# Edits to a minibinder against an HMA domain-containing protein

An exposed tyrosine marks one side of the binding site on this target, an HMA domain-containing protein from Gemmatimonadota. From there the site runs across a proline-rich loop and a largely hydrophobic sheet to the leucines at the end of the chain. The binder was a three-helix minibinder of 77 residues. All structures and outcomes here were computed, and none was confirmed by experiment.

Target sequence: MAEPKECGCHVRPLEPKAVPPDRATVTACLAVWGMGCPNCATRVRNALVGLQGVAATYVSLAPPIASVRYDPASVTESDLIAAVAGAAAGTSHEYWARILL

Starting binder: SKKDEVKKEILELIEELAEKWEKHIKKAKKDGDEEELKAFEDIMEKLKKKAKEIFEEDDEEAIAEFKSVVKELLKMA

Each mutant was made from the template, meaning the best design up to that point, and compared with it. Edits were carried forward only where stated.

Mutant 1. The binder received lysine in place of Glu36, aspartate in place of Ile43 and alanine in place of Glu72. On helix 2, Glu36 had touched the target's Ser60, and Ile43 its Cys29 and Ile65. On helix 3, Glu72 had lain against target Leu100 and formed a salt bridge with Arg98. The template was predicted to be by far the better binder, and the mutant could not be placed reliably. Burying aspartate against a hydrophobic sheet was a plausible cause, but the edits were not separated.

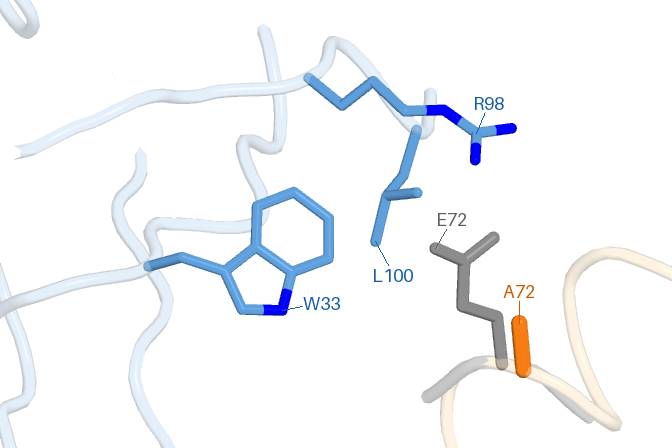
Alanine in place of binder Glu72, laid onto the earlier design's pose near target Trp33, Arg98 and Leu100, with the old side chain gray, the new one orange and target residues blue. Each close-up shows one of several predicted models, with close polar atoms joined by dashes; only those that persist from model to model count as bonds in the text.

Mutant 2. Isoleucine went in place of binder Glu72, the residue that met target Arg98 and Leu100. Predicted binding improved, and this became the template. Ile72 rested against both target residues, while binder Glu65 took over the salt bridge and binder Met76 reached target Trp33. A hydrophobic side chain probably suited Leu100 and the aliphatic stem of Arg98, leaving the charge to a neighbor.

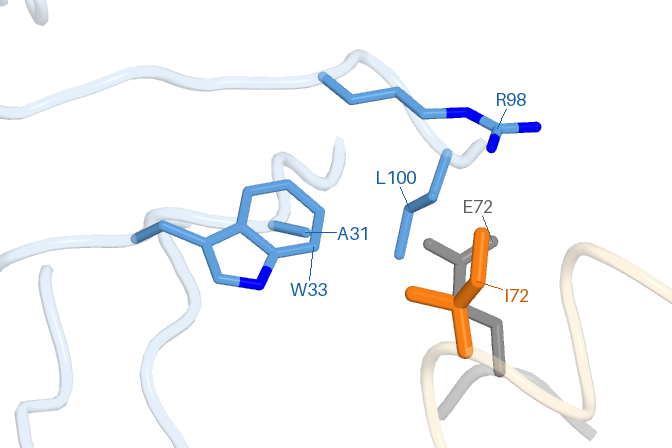
Isoleucine in place of binder Glu72, with target Ala31, Trp33, Arg98 and Leu100.

Mutant 3. The edit was serine in place of binder Ile72, which had covered target Arg98 and Leu100. The prediction was a worse binder. Serine only grazed Leu100, and the binder lost both the Glu65 salt bridge and the contact of Met76 with target Trp33. This suggested that isoleucine's advantage came from nonpolar bulk, beyond simply removing a charge.

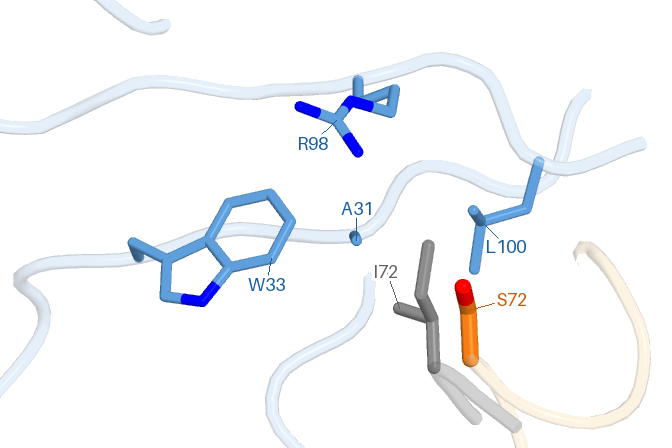
Serine in place of binder Ile72, with target Ala31, Trp33, Arg98 and Leu100.

Mutant 4. This mutant had isoleucine in place of Val69, a helix 3 residue in contact with target Leu100. The modelled binder held the target about as firmly as before. Isoleucine met the same leucine, so its extra carbon apparently added little. Binder Glu65 lost its salt bridge to target Arg98 without evident cost.

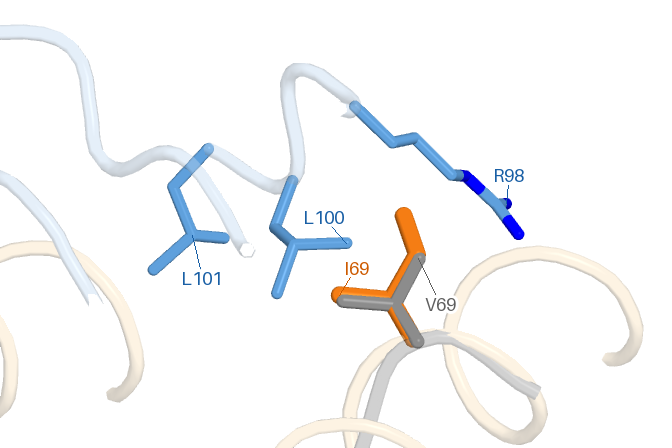
Isoleucine in place of binder Val69, with target Arg98, Leu100 and Leu101.

Mutant 5. On helix 1, leucine went in place of His24, which had leaned on Pro63 in the target's loop. In the model, this left the binder no better or worse at binding. Leucine kept the contact, suggesting that either side chain could cover the proline ring.

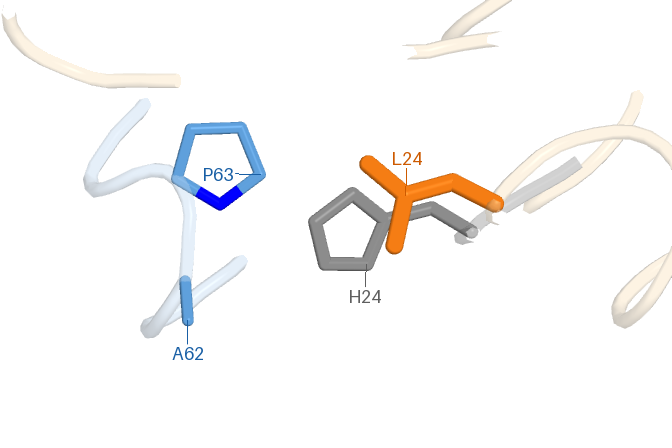
Leucine in place of binder His24, with target Ala62 and Pro63.

Mutant 6. The binder received leucine in place of Lys50, leucine in place of Ile72 and isoleucine in place of Ala77. Ile72 had sat against target Arg98 and Leu100, while Lys50 on helix 2 had only brushed Leu101, and the terminal Ala77 had brushed Pro63. Predicted affinity fell. Leu72 kept its partners and added target Trp33, Leu50 stayed marginal, and Ile77 found no stable contact. Other contacts shifted both ways, so they did not explain the loss or single out an edit.

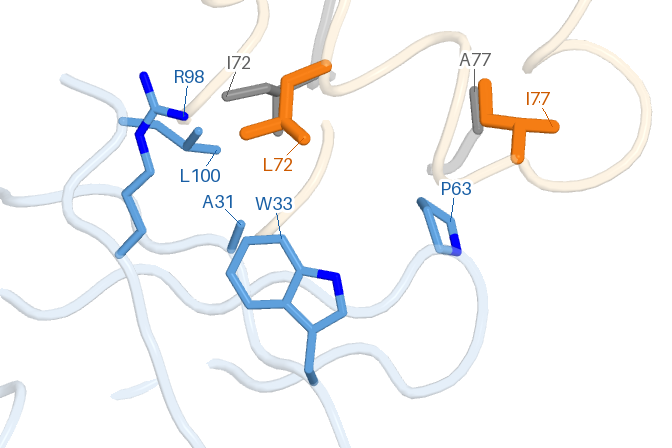
Leucine in place of binder Ile72 and isoleucine in place of Ala77, with target Ala31, Trp33, Pro63, Arg98 and Leu100.

Mutant 7. Helix 3 received serine in place of Glu65, leucine in place of Val69 and arginine in place of Leu73. Glu65 had paired with target Arg98, and the other two had flanked target Leu100. The template was predicted to outperform this mutant by a wide margin, and no dependable complex emerged. Arginine among the target's hydrophobic side chains was the likeliest problem, though it was not tested alone.

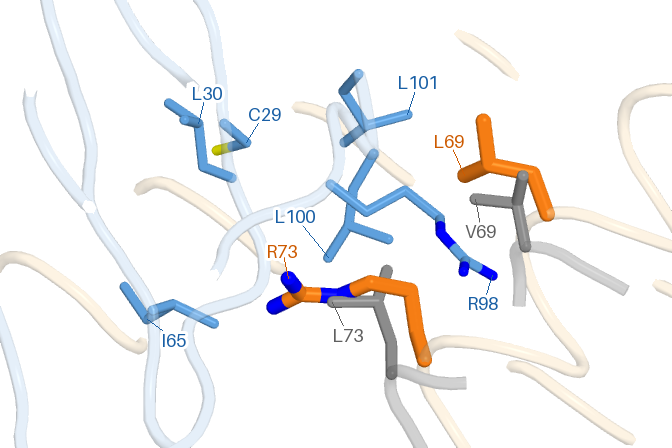
Arginine in place of binder Leu73 and leucine in place of Val69, with target Cys29, Leu30, Ile65, Arg98, Leu100 and Leu101.

Mutant 8. Glutamine went in place of Met76, which lay in the binder's tail against target Ala31, Trp33 and Pro64. Predicted binding stayed about the same. Glutamine kept only Pro64, and the binder's Glu65 salt bridge lapsed again. The methionine's wider contacts therefore seemed to contribute little in this template.

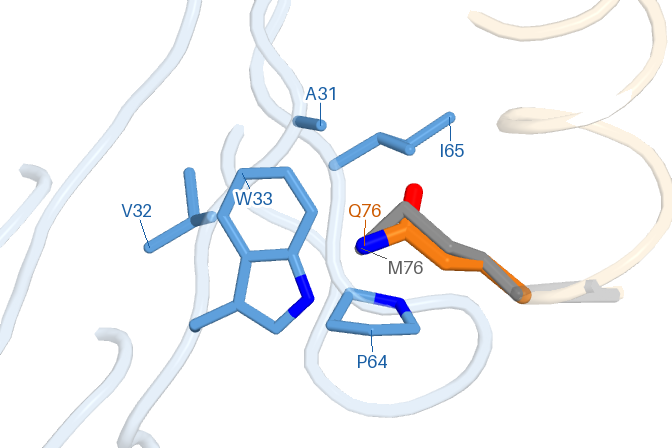
Glutamine in place of binder Met76, with target Ala31, Val32, Trp33, Pro64 and Ile65.

Mutant 9. The edits were lysine in place of Glu35, phenylalanine in place of Leu47 and glutamate in place of Ser68. Binder Leu47, on helix 2, had met target Leu101, while Glu35 had skimmed Tyr58 and Ser68 had skimmed Arg98. The prediction was a far worse binder, with no trustworthy placement on the target. The larger ring might have crowded Leu101, or the lysine might have been repelled by target Arg45, but neither effect was isolated.

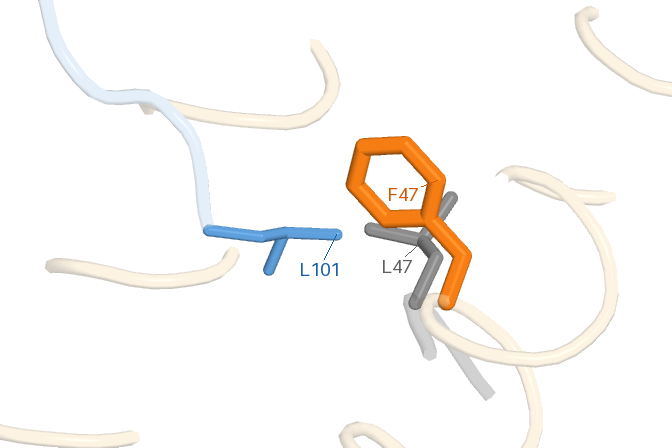
Phenylalanine in place of binder Leu47, with target Leu101.

Mutant 10. Arginine went in place of binder Glu35, near the start of helix 2 and in slight contact with target Tyr58. The modelled binder held the target less firmly, even though arginine lay more fully against the tyrosine. Charge was a possible reason, since Glu35 had paired with target Arg45 in the starting design and a positive side chain could be unwelcome there.

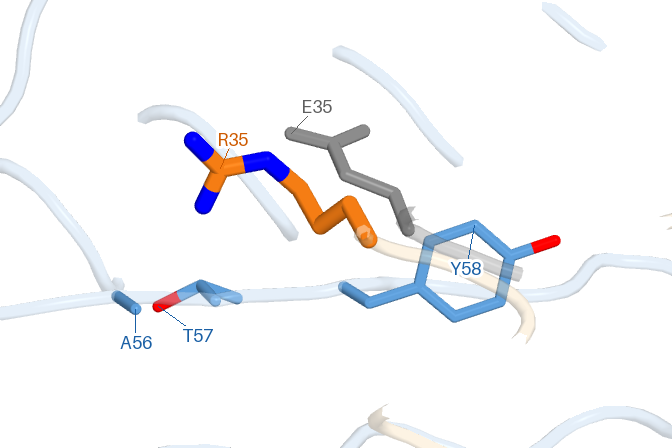
Arginine in place of binder Glu35, with target Ala56, Thr57 and Tyr58.

Mutant 11. This mutant had alanine in place of binder Glu36, which in this template rested on target Tyr58. In the model, the edit left the binder better at binding, and it joined the template. Alanine kept the tyrosine contact, binder Phe40 gained target Tyr58 and Ser60, and binder Trp21 moved from target Ile65 to Pro63. Removing a long, charged side chain probably let helix 2 settle against the sheet.

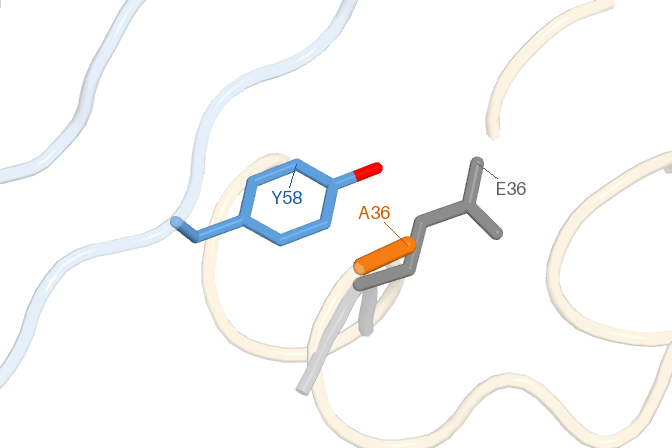
Alanine in place of binder Glu36, with target Tyr58.

Mutant 12. Asparagine went in place of binder Glu35, which now lay against target Tyr58. Predicted affinity held steady. The shorter side chain scarcely reached the tyrosine, and binder Ile43 lost touch with target Ile65. A negative charge thus seemed unnecessary at position 35.

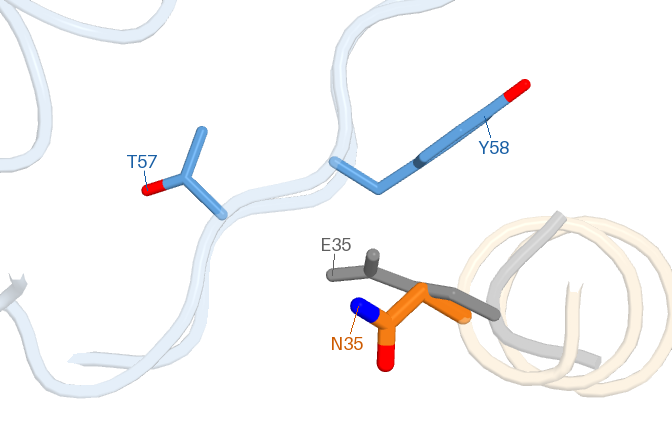
Asparagine in place of binder Glu35, with target Thr57 and Tyr58.

Mutant 13. The binder received asparagine in place of Glu35, threonine in place of Phe40 and phenylalanine in place of Leu73. Glu35 had touched target Tyr58, Phe40 had spanned Tyr58, Ser60 and Pro63, and Leu73 had met Leu100. The mutant was predicted to outperform the template and replaced it, with all three edits. Asn35 lay against Tyr58 and hydrogen-bonded to the backbone of target Val59. Thr40 met target Pro63 and Ile65, and Phe73 reached across Ile65, Leu100 and Leu101. Binder Lys38 and Ala39 also gained contacts, while His24 lost a hydrogen bond to the backbone of target Ala62. Shifting aromatic bulk from helix 2 to helix 3 may have improved the fit. Asparagine alone had been neutral, so the gain probably needed one or both of the other edits.

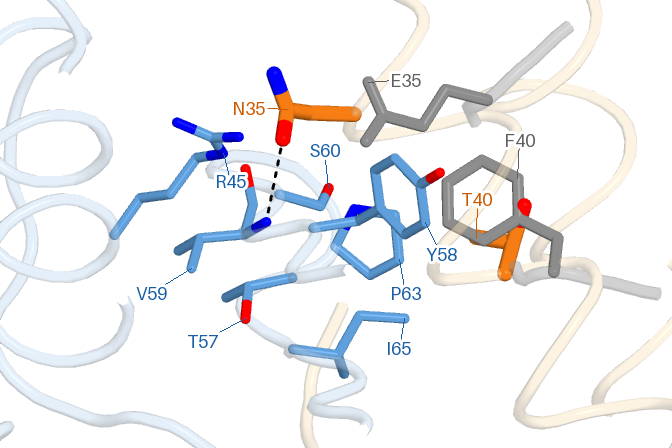
Threonine in place of binder Phe40 and asparagine in place of Glu35, with target Arg45, Thr57, Tyr58, Val59, Ser60, Pro63 and Ile65.

Mutant 14. Valine went in place of binder Ile43, which sat over target Cys29 and Ile65. Predicted binding was essentially unchanged. Valine kept both contacts, although binder Thr40 slipped off target Ile65. Either branched hydrophobic residue appeared sufficient.

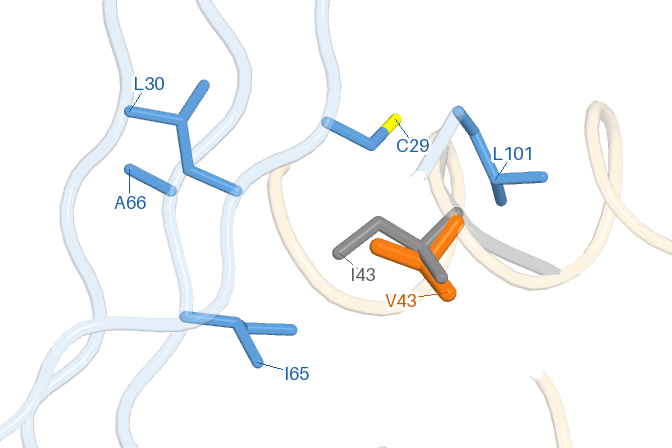
Valine in place of binder Ile43, with target Cys29, Leu30, Ile65, Ala66 and Leu101.

Mutant 15. Helix 2 received histidine in place of Ala36, valine in place of Ile43 and lysine in place of Leu47. Ala36 had lightly touched target Ser60 and Ala62, Ile43 had covered Cys29 and Ile65, and Leu47 had met Leu101. The prediction was a much worse binder, whose position on the target remained uncertain. Since valine alone had been tolerated, suspicion fell on the bulk at position 36, the charge beside target Leu101, or both.

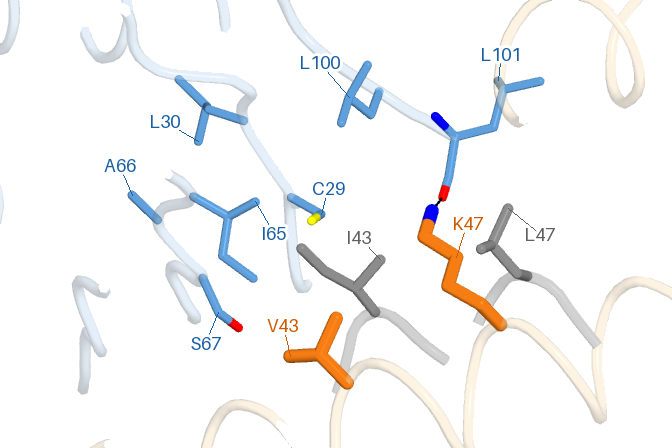
Valine in place of binder Ile43 and lysine in place of Leu47, with target Cys29, Leu30, Ile65, Ala66, Ser67, Leu100 and Leu101.

Mutant 16. Alanine went in place of Glu56, a helix 2 residue with no consistent target contact. The modelled binder held the target just as firmly. Alanine made no lasting contact either, as expected for a position away from the interface.

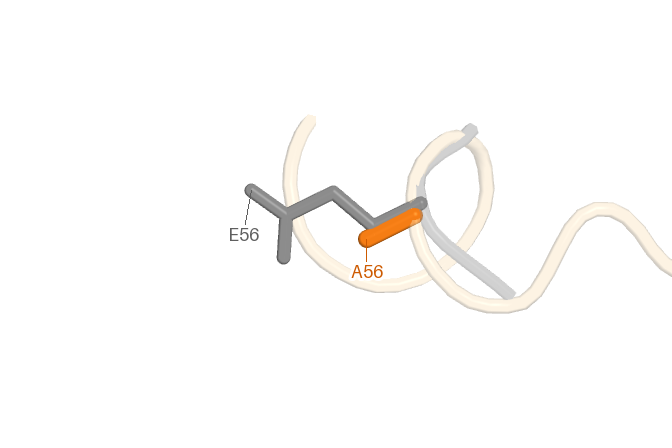
Alanine in place of binder Glu56, with no target residue close enough to be drawn.

Mutant 17. The edit was serine in place of binder Ala36, which lay at the fringe of target Ser60 and Ala62. In the model, the binder appeared neither better nor worse at binding. The new serine hydrogen-bonded to target Ser60, and binder Asn35 to target Arg45. These bonds may only have replaced bonds to water, and small size seemed to matter more than polarity at position 36.

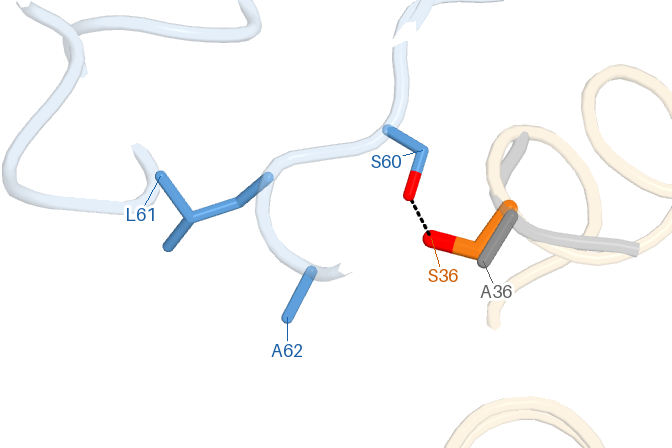
Serine in place of binder Ala36, with target Ser60, Leu61 and Ala62.

Mutant 18. Methionine went in place of binder Phe73, which had spanned target Ile65, Leu100 and Leu101. Predicted affinity dropped. Methionine only grazed the leucines, binder Thr40 lost target Pro63 and Ile65, and binder Asn35 lost its bond to the target backbone. New contacts elsewhere did not compensate. The broad, rigid ring probably filled this patch better and helped seat helix 2 as well.

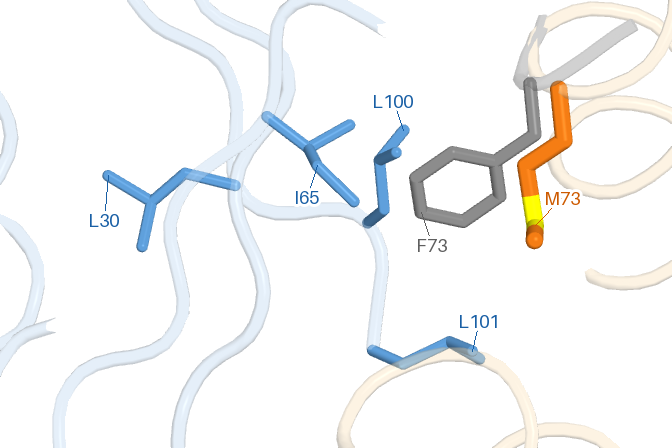
Methionine in place of binder Phe73, with target Leu30, Ile65, Leu100 and Leu101.

The best design overall was mutant 13, which differed from the start by Asn35, Ala36, Thr40, Ile72 and Phe73. It was predicted to bind far better than the starting design, with a confidently modelled interface.

Final binder: SKKDEVKKEILELIEELAEKWEKHIKKAKKDGDENALKATEDIMEKLKKKAKEIFEEDDEEAIAEFKSVVKIFLKMA

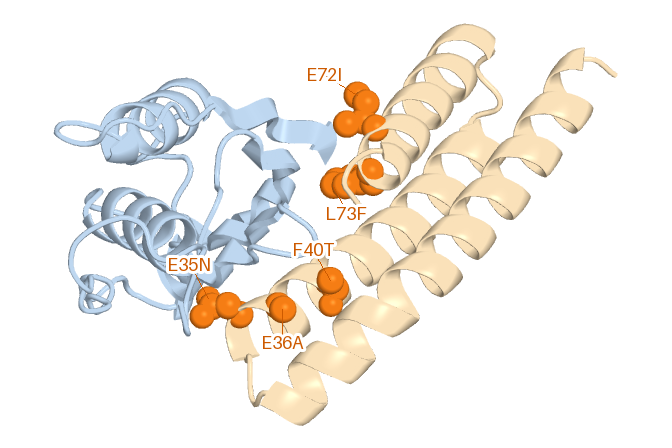
The whole final complex, with the target pale blue, the binder pale orange and the side chains that differ from the start as orange spheres.

The predictions favored hydrophobic cover over the target's Cys29, Ile65, Leu100 and Leu101. On binder helix 3, that meant phenylalanine over methionine at 73, isoleucine over glutamate or serine at 72, and valine or isoleucine at 69. Helix 2 completed the cover with isoleucine or valine at 43 and leucine at 47. Toward the target's Tyr58 and loop, they favored a small residue at binder position 36 and accepted asparagine at 35, with threonine at 40 supported only in combination. Binder Trp21 against target Pro63 and Ile65, Asp42 bonded to Ser67, and Lys46 bonded to the Thr27 backbone were present in both the starting and final designs but were never varied. Binder positions 24, 56 and 76 tolerated the edits tried, and extra hydrogen bonds did not by themselves improve predicted binding. The predictions argued against arginine at binder position 35 and glutamate at 36. They also warned against charges at 43, 47 and 73, although each of those appeared only alongside other edits.